Binding a strand-and-loop surface of an SH2 domain

The site on this SH2 domain-containing protein from placental mammals mixes two kinds of chemistry. Leucine, proline and phenylalanine side chains offer nonpolar surface to cover, but they lie among arginine and lysine, whose charges are costly to bury. A 72-residue minibinder has to accommodate both with a pair of helices. All structures here are predictions, and every effect on binding is computed from them rather than measured.

Target sequence: QDGSLLGQPWYSGNCDRRAVESALLRLQKDGAYTVRHSSGPQGSQPLTLAVLLRGHVFNVPIRRLDGGRHYALGREGKNHEELFSSVAAMIQHYAKHPLPLVDRHSGGRQLTCLLFPTKP

Starting binder: SLSEFDRSVLELFEQFVEAYAGADEEGAKDAVEVLRALKQYVSDEVVEELMRLASRYFGENFKLPPSDSDLQ

The predicted pose of the binder on its target:
Amino acid sequence: QDGSLLGQPWYSGNCDRRAVESALLRLQKDGAYTVRHSSGPQGSQPLTLAVLLRGHVFNVPIRRLDGGRHYALGREGKNHEELFSSVAAMIQHYAKHPLPLVDRHSGGRQLTCLLFPTKP
Amino acid sequence: SLSEFDRSVLELFEQFVEAYAGADEEGAKDAVEVLRALKQYVSDEVVEELMRLASRYFGENFKLPPSDSDLQ
Repeated sequence: QDGSLLGQPWYSGNCDRRAVESALLRLQKDGAYTVRHSSGPQGSQPLTLAVLLRGHVFNVPIRRLDGGRHYALGREGKNHEELFSSVAAMIQHYAKHPLPLVDRHSGGRQLTCLLFPTKP
Repeated sequence: SLSEFDRSVLELFEQFVEAYAGADEEGAKDAVEVLRALKQYVSDEVVEELMRLASRYFGENFKLPPSDSDLQ
């Protein structure tokens, strides 16, 4: 599993949340992103997609389903959520399909594609 | 007039075509895919501006068929 991710230009392995967020904020390049290990209670959410957009880092959980056969982006609770066979397939999808992100403070929607893979 | 959100959508699309998609036929197909996804978030006026931007970048390689909104 970790071996399949190591060659990806967007995988930040054991880099922790704080280090990832600092690196993205210093880059200041909207659509910069990386995948890191999740920092909280893990259960079915071992990975996190971190995305920089308009001065904020959004942390979106990646859920592993069916013993690792499928992955879903975001929190559980969506009807007919999109499933992916791998994290790589998920990333490729959102490079061409805008990812909606909710700004916590304004409640407003923001959109970005995953434009710039980053490996802090 | 364009909202801040509408402007951000135009900026996203411009960044995509400049940095990611390339100027060839495959890049134009990628741009069509992104534009179709963006239609659901913005007005027809913004869609028209997105189409103009794509046409400037890709020229004859940009072959977006009319959407339902474009046909109204």

Mutations always refer to the binder. Its first helix runs from the target's R54 and L111 to L115 and F116, while its second covers the target's K96, H97 and P98 and reaches back to L111. Each mutant is built on the current lead, initially the starting design, and compared with it.

The binder is altered by F5->Y and F16->L, and its predicted grip on the target loosens. In the lead, F5 rests against the target's L111 and F16 against L115. The mutant adds a hydroxyl to one ring and removes the other, and cannot be placed reliably on the target. Either change could disturb a nonpolar contact.

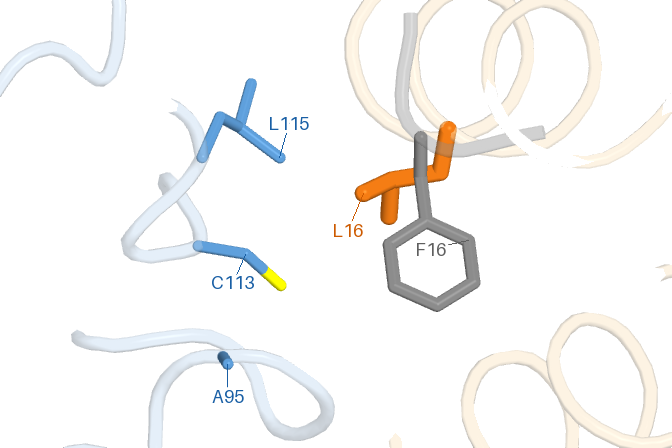
F16->L beside the target's A95, C113 and L115, with the old side chain gray, the new one orange and target residues blue. Dashes in these pictures mark polar contacts in a single prediction; the description keeps to bonds found in a majority of the models.

Under F5->L, F16->W and A19->G, predicted binding is worse. These positions meet the target's L111, L115 and F116, respectively, and the mutant has no trustworthy bound arrangement. Tryptophan may be too bulky, or glycine may weaken the first helix, but the three effects cannot be separated.

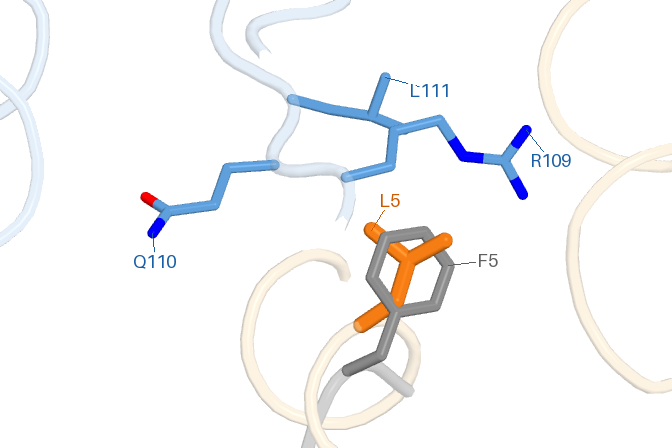
F5->L near the target's R109, Q110 and L111, with the mutant laid onto the earlier design's pose.

Together, E4->Q, E33->S and A37->F destabilize the modelled complex. Glutamine gives up the charge that pairs E4 with the target's R54, serine shortens a side chain lying along K96 and H97, and phenylalanine puts a ring where a methyl meets P98. Crowding is plausible, though the binder's position is too uncertain to show it.

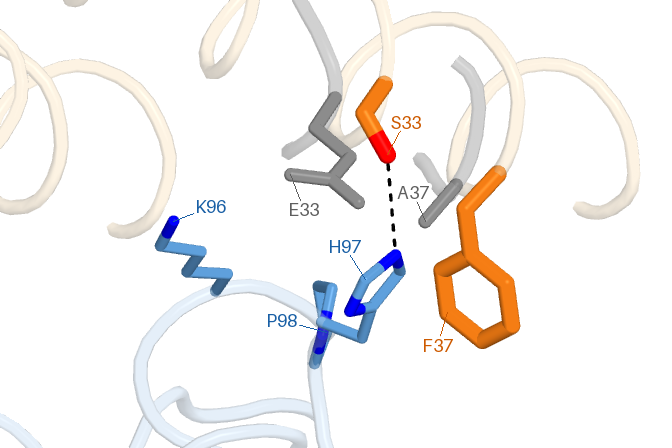
A37->F and E33->S beside the target's K96, H97 and P98.

When F5->V, A37->Y and Y41->F are introduced, predicted binding declines, again without a dependable model of the complex. The lead's F5 and Y41 both touch the target's L111, and both are trimmed here. As in the previous mutant, position 37 gains a ring, which may not fit beside the target's P98.

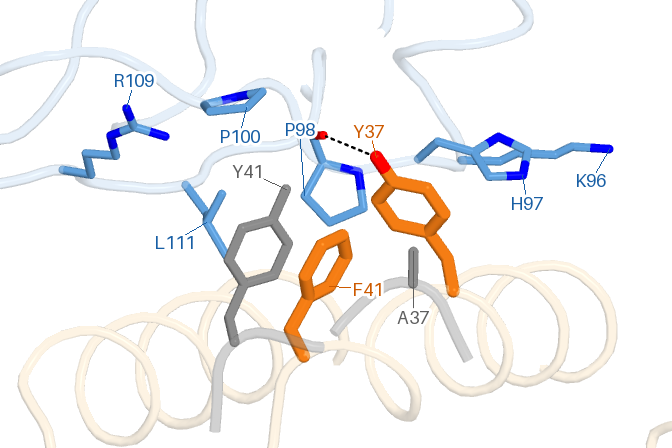
A37->Y and Y41->F near the target's H97, P98, R109 and L111.

Put simply, L2->F and S8->Q are expected to make the binder stick about as before. Position 2, in a loop, stays clear of the target. Glutamine at 8 lies against the target's R54, which serine only grazes, but the added contact brings no evident benefit. The starting design remains the lead.

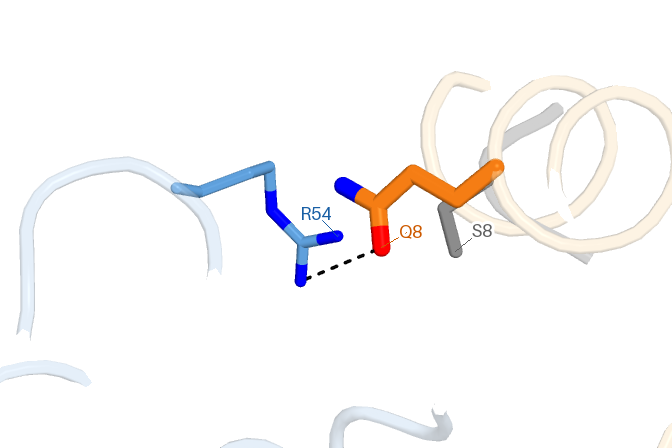
S8->Q next to the target's R54.

With F5->D and L38->V, predicted binding goes down and the binder's placement becomes unreliable. Aspartate brings a charge to the spot where F5 covers the target's L111, and valine has less reach than the leucine touching P98. Both could cost nonpolar contact.

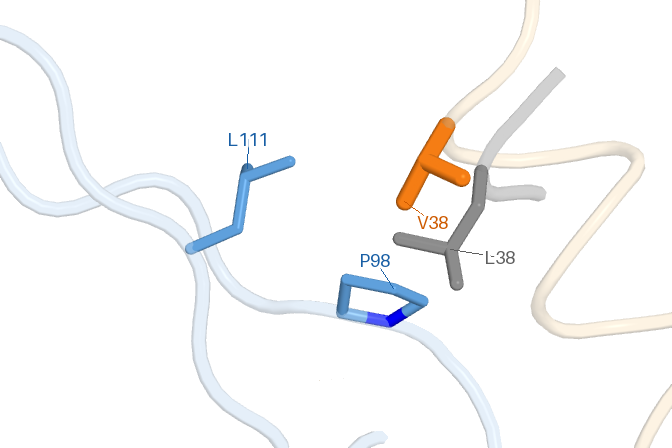
L38->V near the target's P98 and L111.

The binder takes on A19->K and V34->L, and its predicted grip tightens greatly. K19 keeps alanine's contact with the target's F116. V34 meets the target's K96 and C113, whereas L34 meets H97, P98 and C113. Leucine probably fills this space better, and it suits a helix better than valine does, although lysine may share the credit. This mutant becomes the current lead.

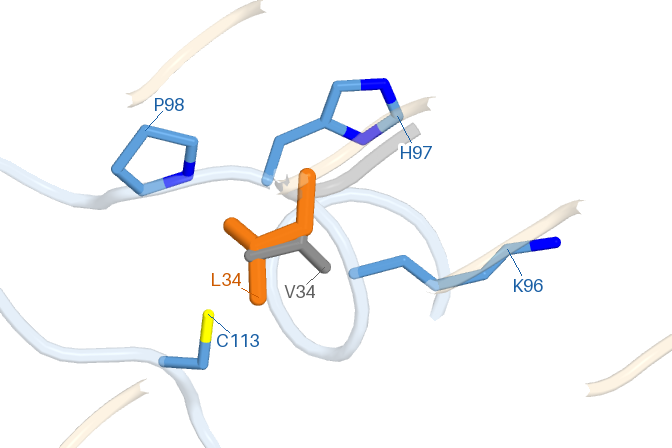
V34->L among the target's K96, H97, P98 and C113.

Under S8->Q, D24->G and A37->G, computed binding is better, and all three are carried forward. Q8 again reaches the target's R54, loop position 24 makes no lasting contact, and G37 largely withdraws from P98. Elsewhere, K19 gains a hydrogen bond to the backbone of the target's L115, and L34 adds contact with K96. Since Q8 brought no clear gain earlier, the glycines may help by letting the helices settle differently.

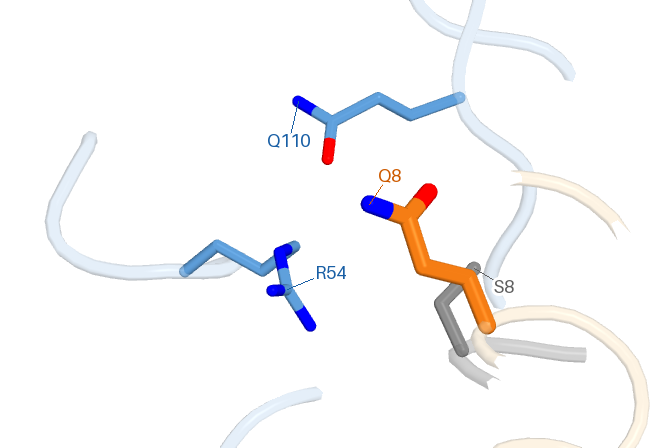
S8->Q beside the target's R54 and Q110.

The combination of V9->S, L12->F and G37->A strongly destabilizes the predicted complex, leaving no credible binding mode. In the lead, L12 sits against the target's L111, T112 and C113, while V9 skims L111 and G37 skims P98. A larger ring at 12, a polar neighbor at 9 and the restored methyl at 37 could each upset the fit.

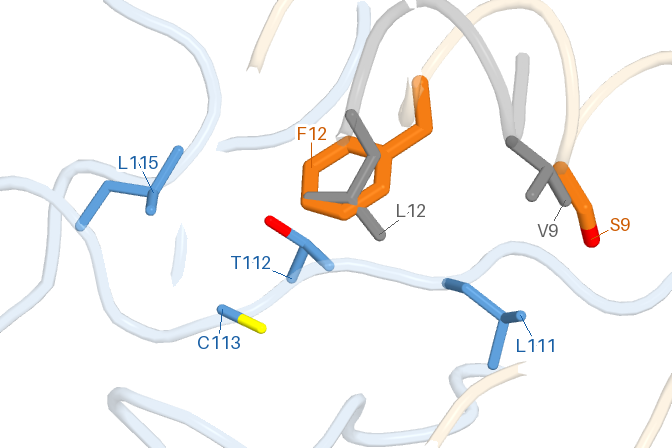
L12->F and V9->S near the target's L111, T112, C113 and L115.

When D30->T and L34->I enter the lead, predicted binding declines sharply and no convincing complex emerges. The binder's D30 forms a salt bridge with the target's K96. L34 has a backbone hydrogen bond to that lysine and nestles among K96, H97, P98 and C113. Threonine removes the charge, and both replacements branch close to the backbone, which may strain the second helix.

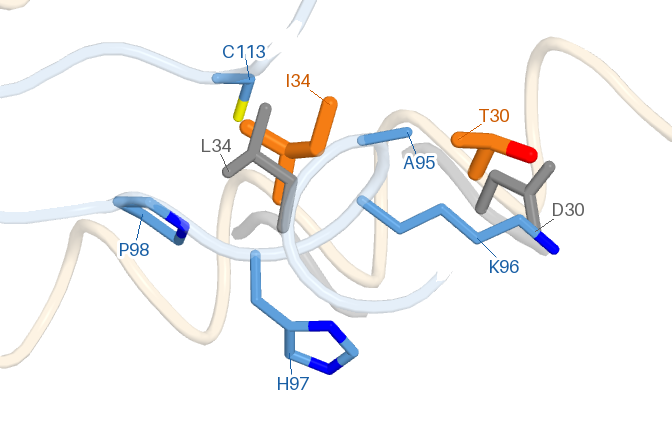
L34->I and D30->T beside the target's K96, H97, P98 and C113.

Q8->M and L12->F make the binder stick less tightly in the prediction. Methionine extends beyond the target's R54 to Q110 and L111, F12 keeps leucine's partners, and L38 gains L111. However, the binder's F16 loses the target's K96, and L34 loses C113. Extra bulk on the first helix may displace contacts that matter more than those it adds.

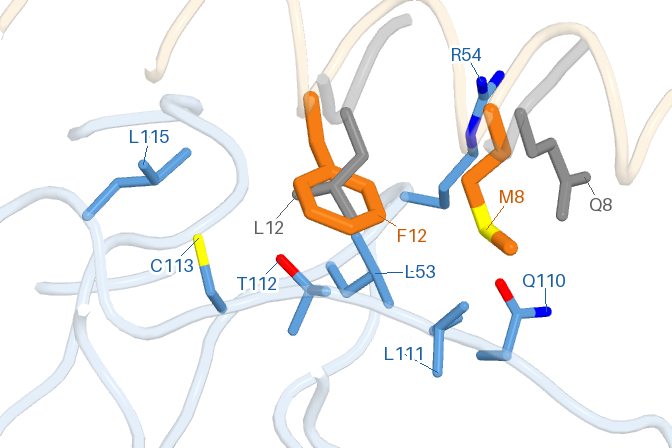
L12->F and Q8->M against the target's R54, Q110, L111, T112 and C113.

With F16->Y and L38->F, computed binding goes far down. F16 lies firmly against the target's K96 and L115, but tyrosine only brushes A95 and L115. F38 keeps P98 and adds L111, and F5 reaches R109. Meanwhile, L12 loses the target's C113 and E33 loses its hydrogen bond to H97, suggesting that the larger side chains shift the interface out of register.

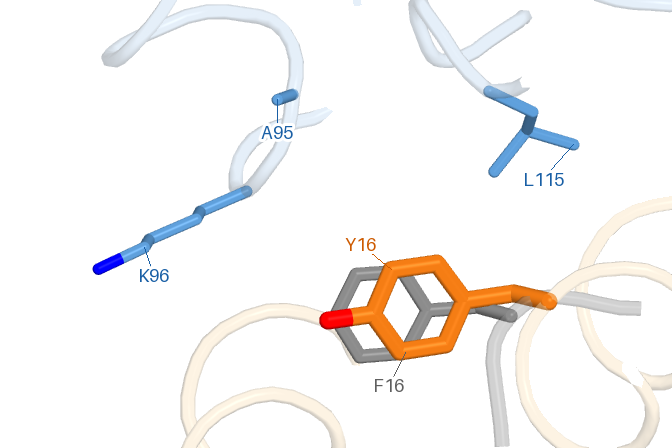
F16->Y near the target's A95, K96 and L115.

The lead is altered by Q8->Y, D30->R and L34->F, and its modelled grip loosens. Y8 adds the target's L53 and L111, including a hydrogen bond to the L111 backbone, and F16 gains C113. R30, however, replaces the salt bridge with a like charge near the target's K96. F34 keeps leucine's neighbors but not its backbone hydrogen bond, while L12 loses C113 and Y41 loses P98. These losses appear to outweigh the gains.

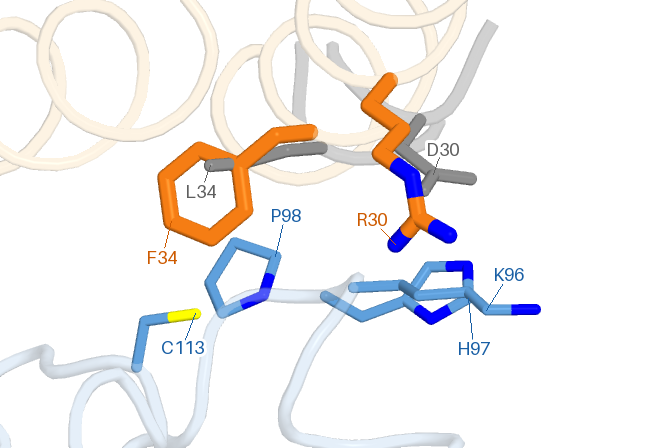
L34->F and D30->R beside the target's K96, H97, P98 and C113.

Under L12->E and Y41->F, predicted binding is much worse, with no reliable placement. Y41, which touches the target's P98 and L111, loses only a hydroxyl. The likelier cause is glutamate at 12, since a carboxylate against the target's L111, T112 and C113 would shed water with little compensation.

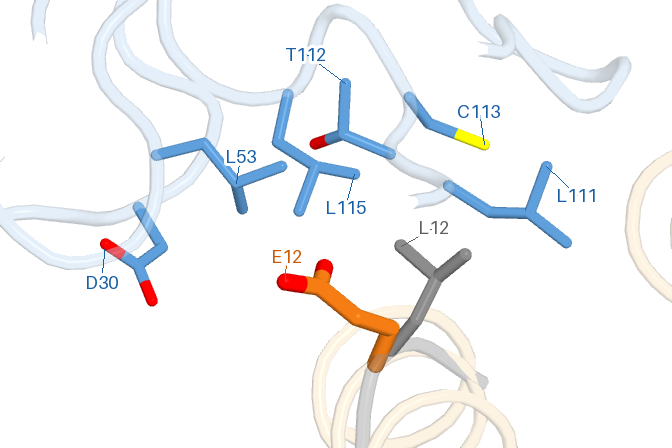
L12->E near the target's L111, T112 and C113, with the mutant laid onto the earlier design's pose.

D30->N and Y41->W leave the modelled complex about as stable as before, so the lead stands. Asparagine gives up the salt bridge to the target's K96, and E33 loses its hydrogen bond to H97. Tryptophan keeps the target's L111 and trades P98 for P100 and R109. Either the broad ring offsets the polar losses, or those interactions are worth little.

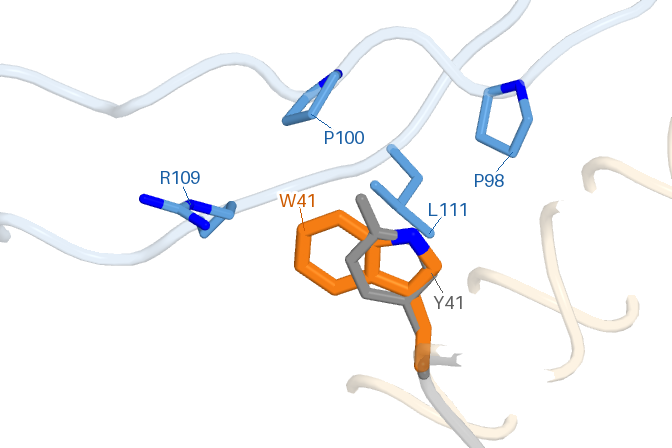
Y41->W among the target's P98, P100, R109 and L111.

When V9->A and L34->A are introduced, predicted binding falls steeply and the bound arrangement is uncertain. V9 has only marginal contact with the target's L111, whereas L34 fills the space by K96, H97, P98 and C113. A cavity at 34 is the more obvious explanation, though V9 may also support the binder's own fold.

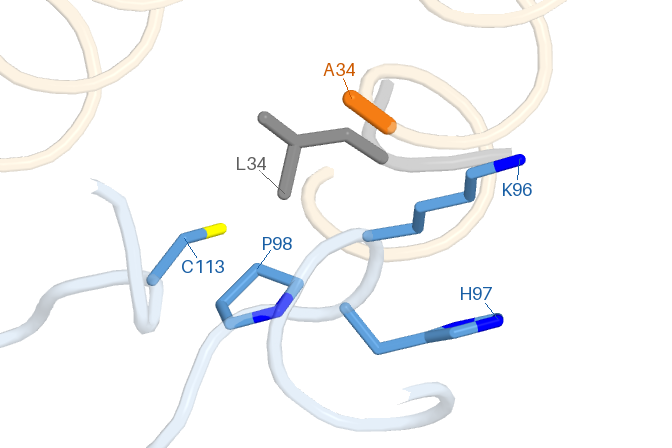
L34->A beside the target's K96, H97, P98 and C113.

With F5->L and E11->R, the binder is expected to stick much as before, and neither is kept. Leucine still covers the target's L111, so a ring seems dispensable at 5. R11 drops the salt bridge to the target's R54, and Y41 loses P98. Q8 may compensate by reaching the target's Q110 and hydrogen bonding to the L111 backbone.

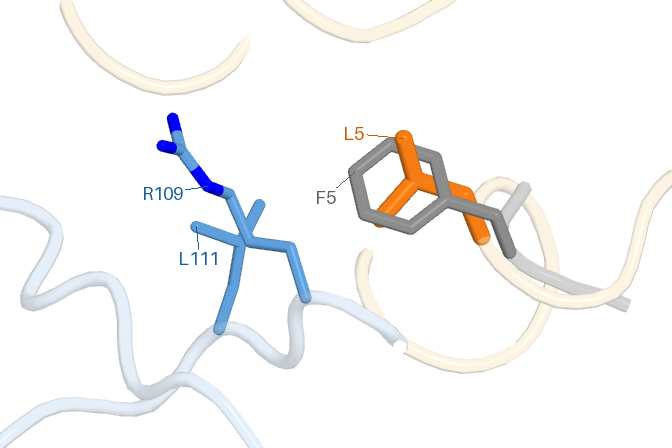
F5->L next to the target's R109 and L111.

With Q15->E, D30->T and L34->A, predicted binding goes down heavily, and the binder finds no well-defined position. Q15, which touches the target's L115, becomes acidic, while the salt bridge to K96 and the leucine beside it both disappear. The result fits the other losses on replacing L34, without isolating that position.

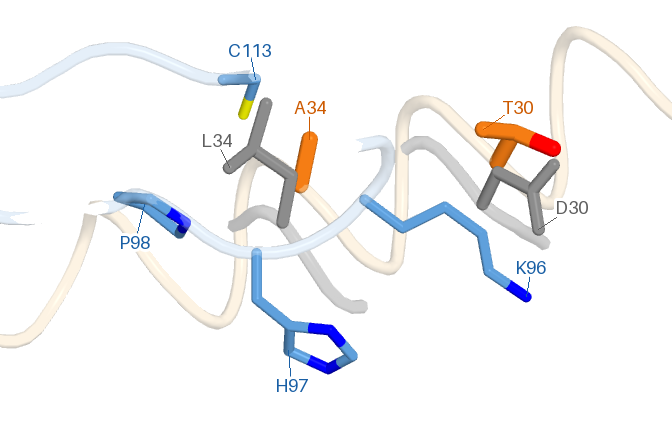
L34->A and D30->T near the target's K96, H97, P98 and C113.

The binder is altered by Q15->R and V17->A, and its predicted grip tightens. Arginine keeps the target's L115 and also reaches F116 and the target's own D30. Its long chain can cover nonpolar surface while bringing positive charge toward that aspartate, although no salt bridge is modelled. Position 17 stays off the interface, and Q8 gains a hydrogen bond to the target's R54. Arginine is the more direct explanation, and both mutations are kept.

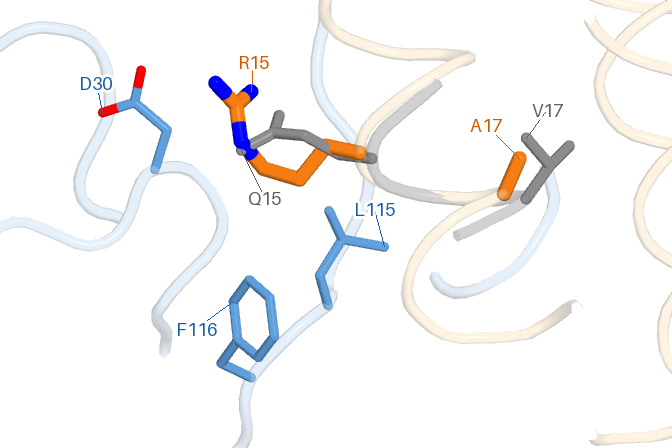
Q15->R beside the target's D30, L115 and F116.

This mutant is the best design overall, with a confidently modelled interface and far better predicted binding than the start. It carries S8->Q, Q15->R, V17->A, A19->K, D24->G, V34->L and A37->G.

Final binder: SLSEFDRQVLELFERFAEKYAGAGEEGAKDAVELLRGLKQYVSDEVVEELMRLASRYFGENFKLPPSDSDLQ

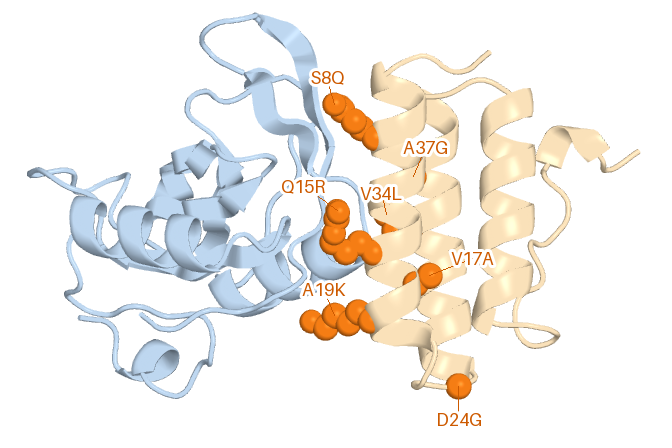
The whole final complex, with the target pale blue, the binder pale orange and side chains that differ from the start as orange spheres.

The predictions favor a closely fitted nonpolar center: binder L12 against the target's L111, T112 and C113, F16 against K96 and L115, and L34 against K96, H97, P98 and C113. L38 covers the target's P98, while L111 accepts phenylalanine or leucine at binder position 5 and tyrosine or tryptophan at 41. Around this center, they favor long polar side chains, with Q8 by the target's R54, and R15 and K19 by L115. Binder D30 and E33 complement the target's K96 and H97, though their polar bonds appear negotiable. Because the mutations come in groups, the cautions are inferences: avoid charge or extra bulk at 12, departures from F16 and L34, and rings at 37, where the best design has glycine.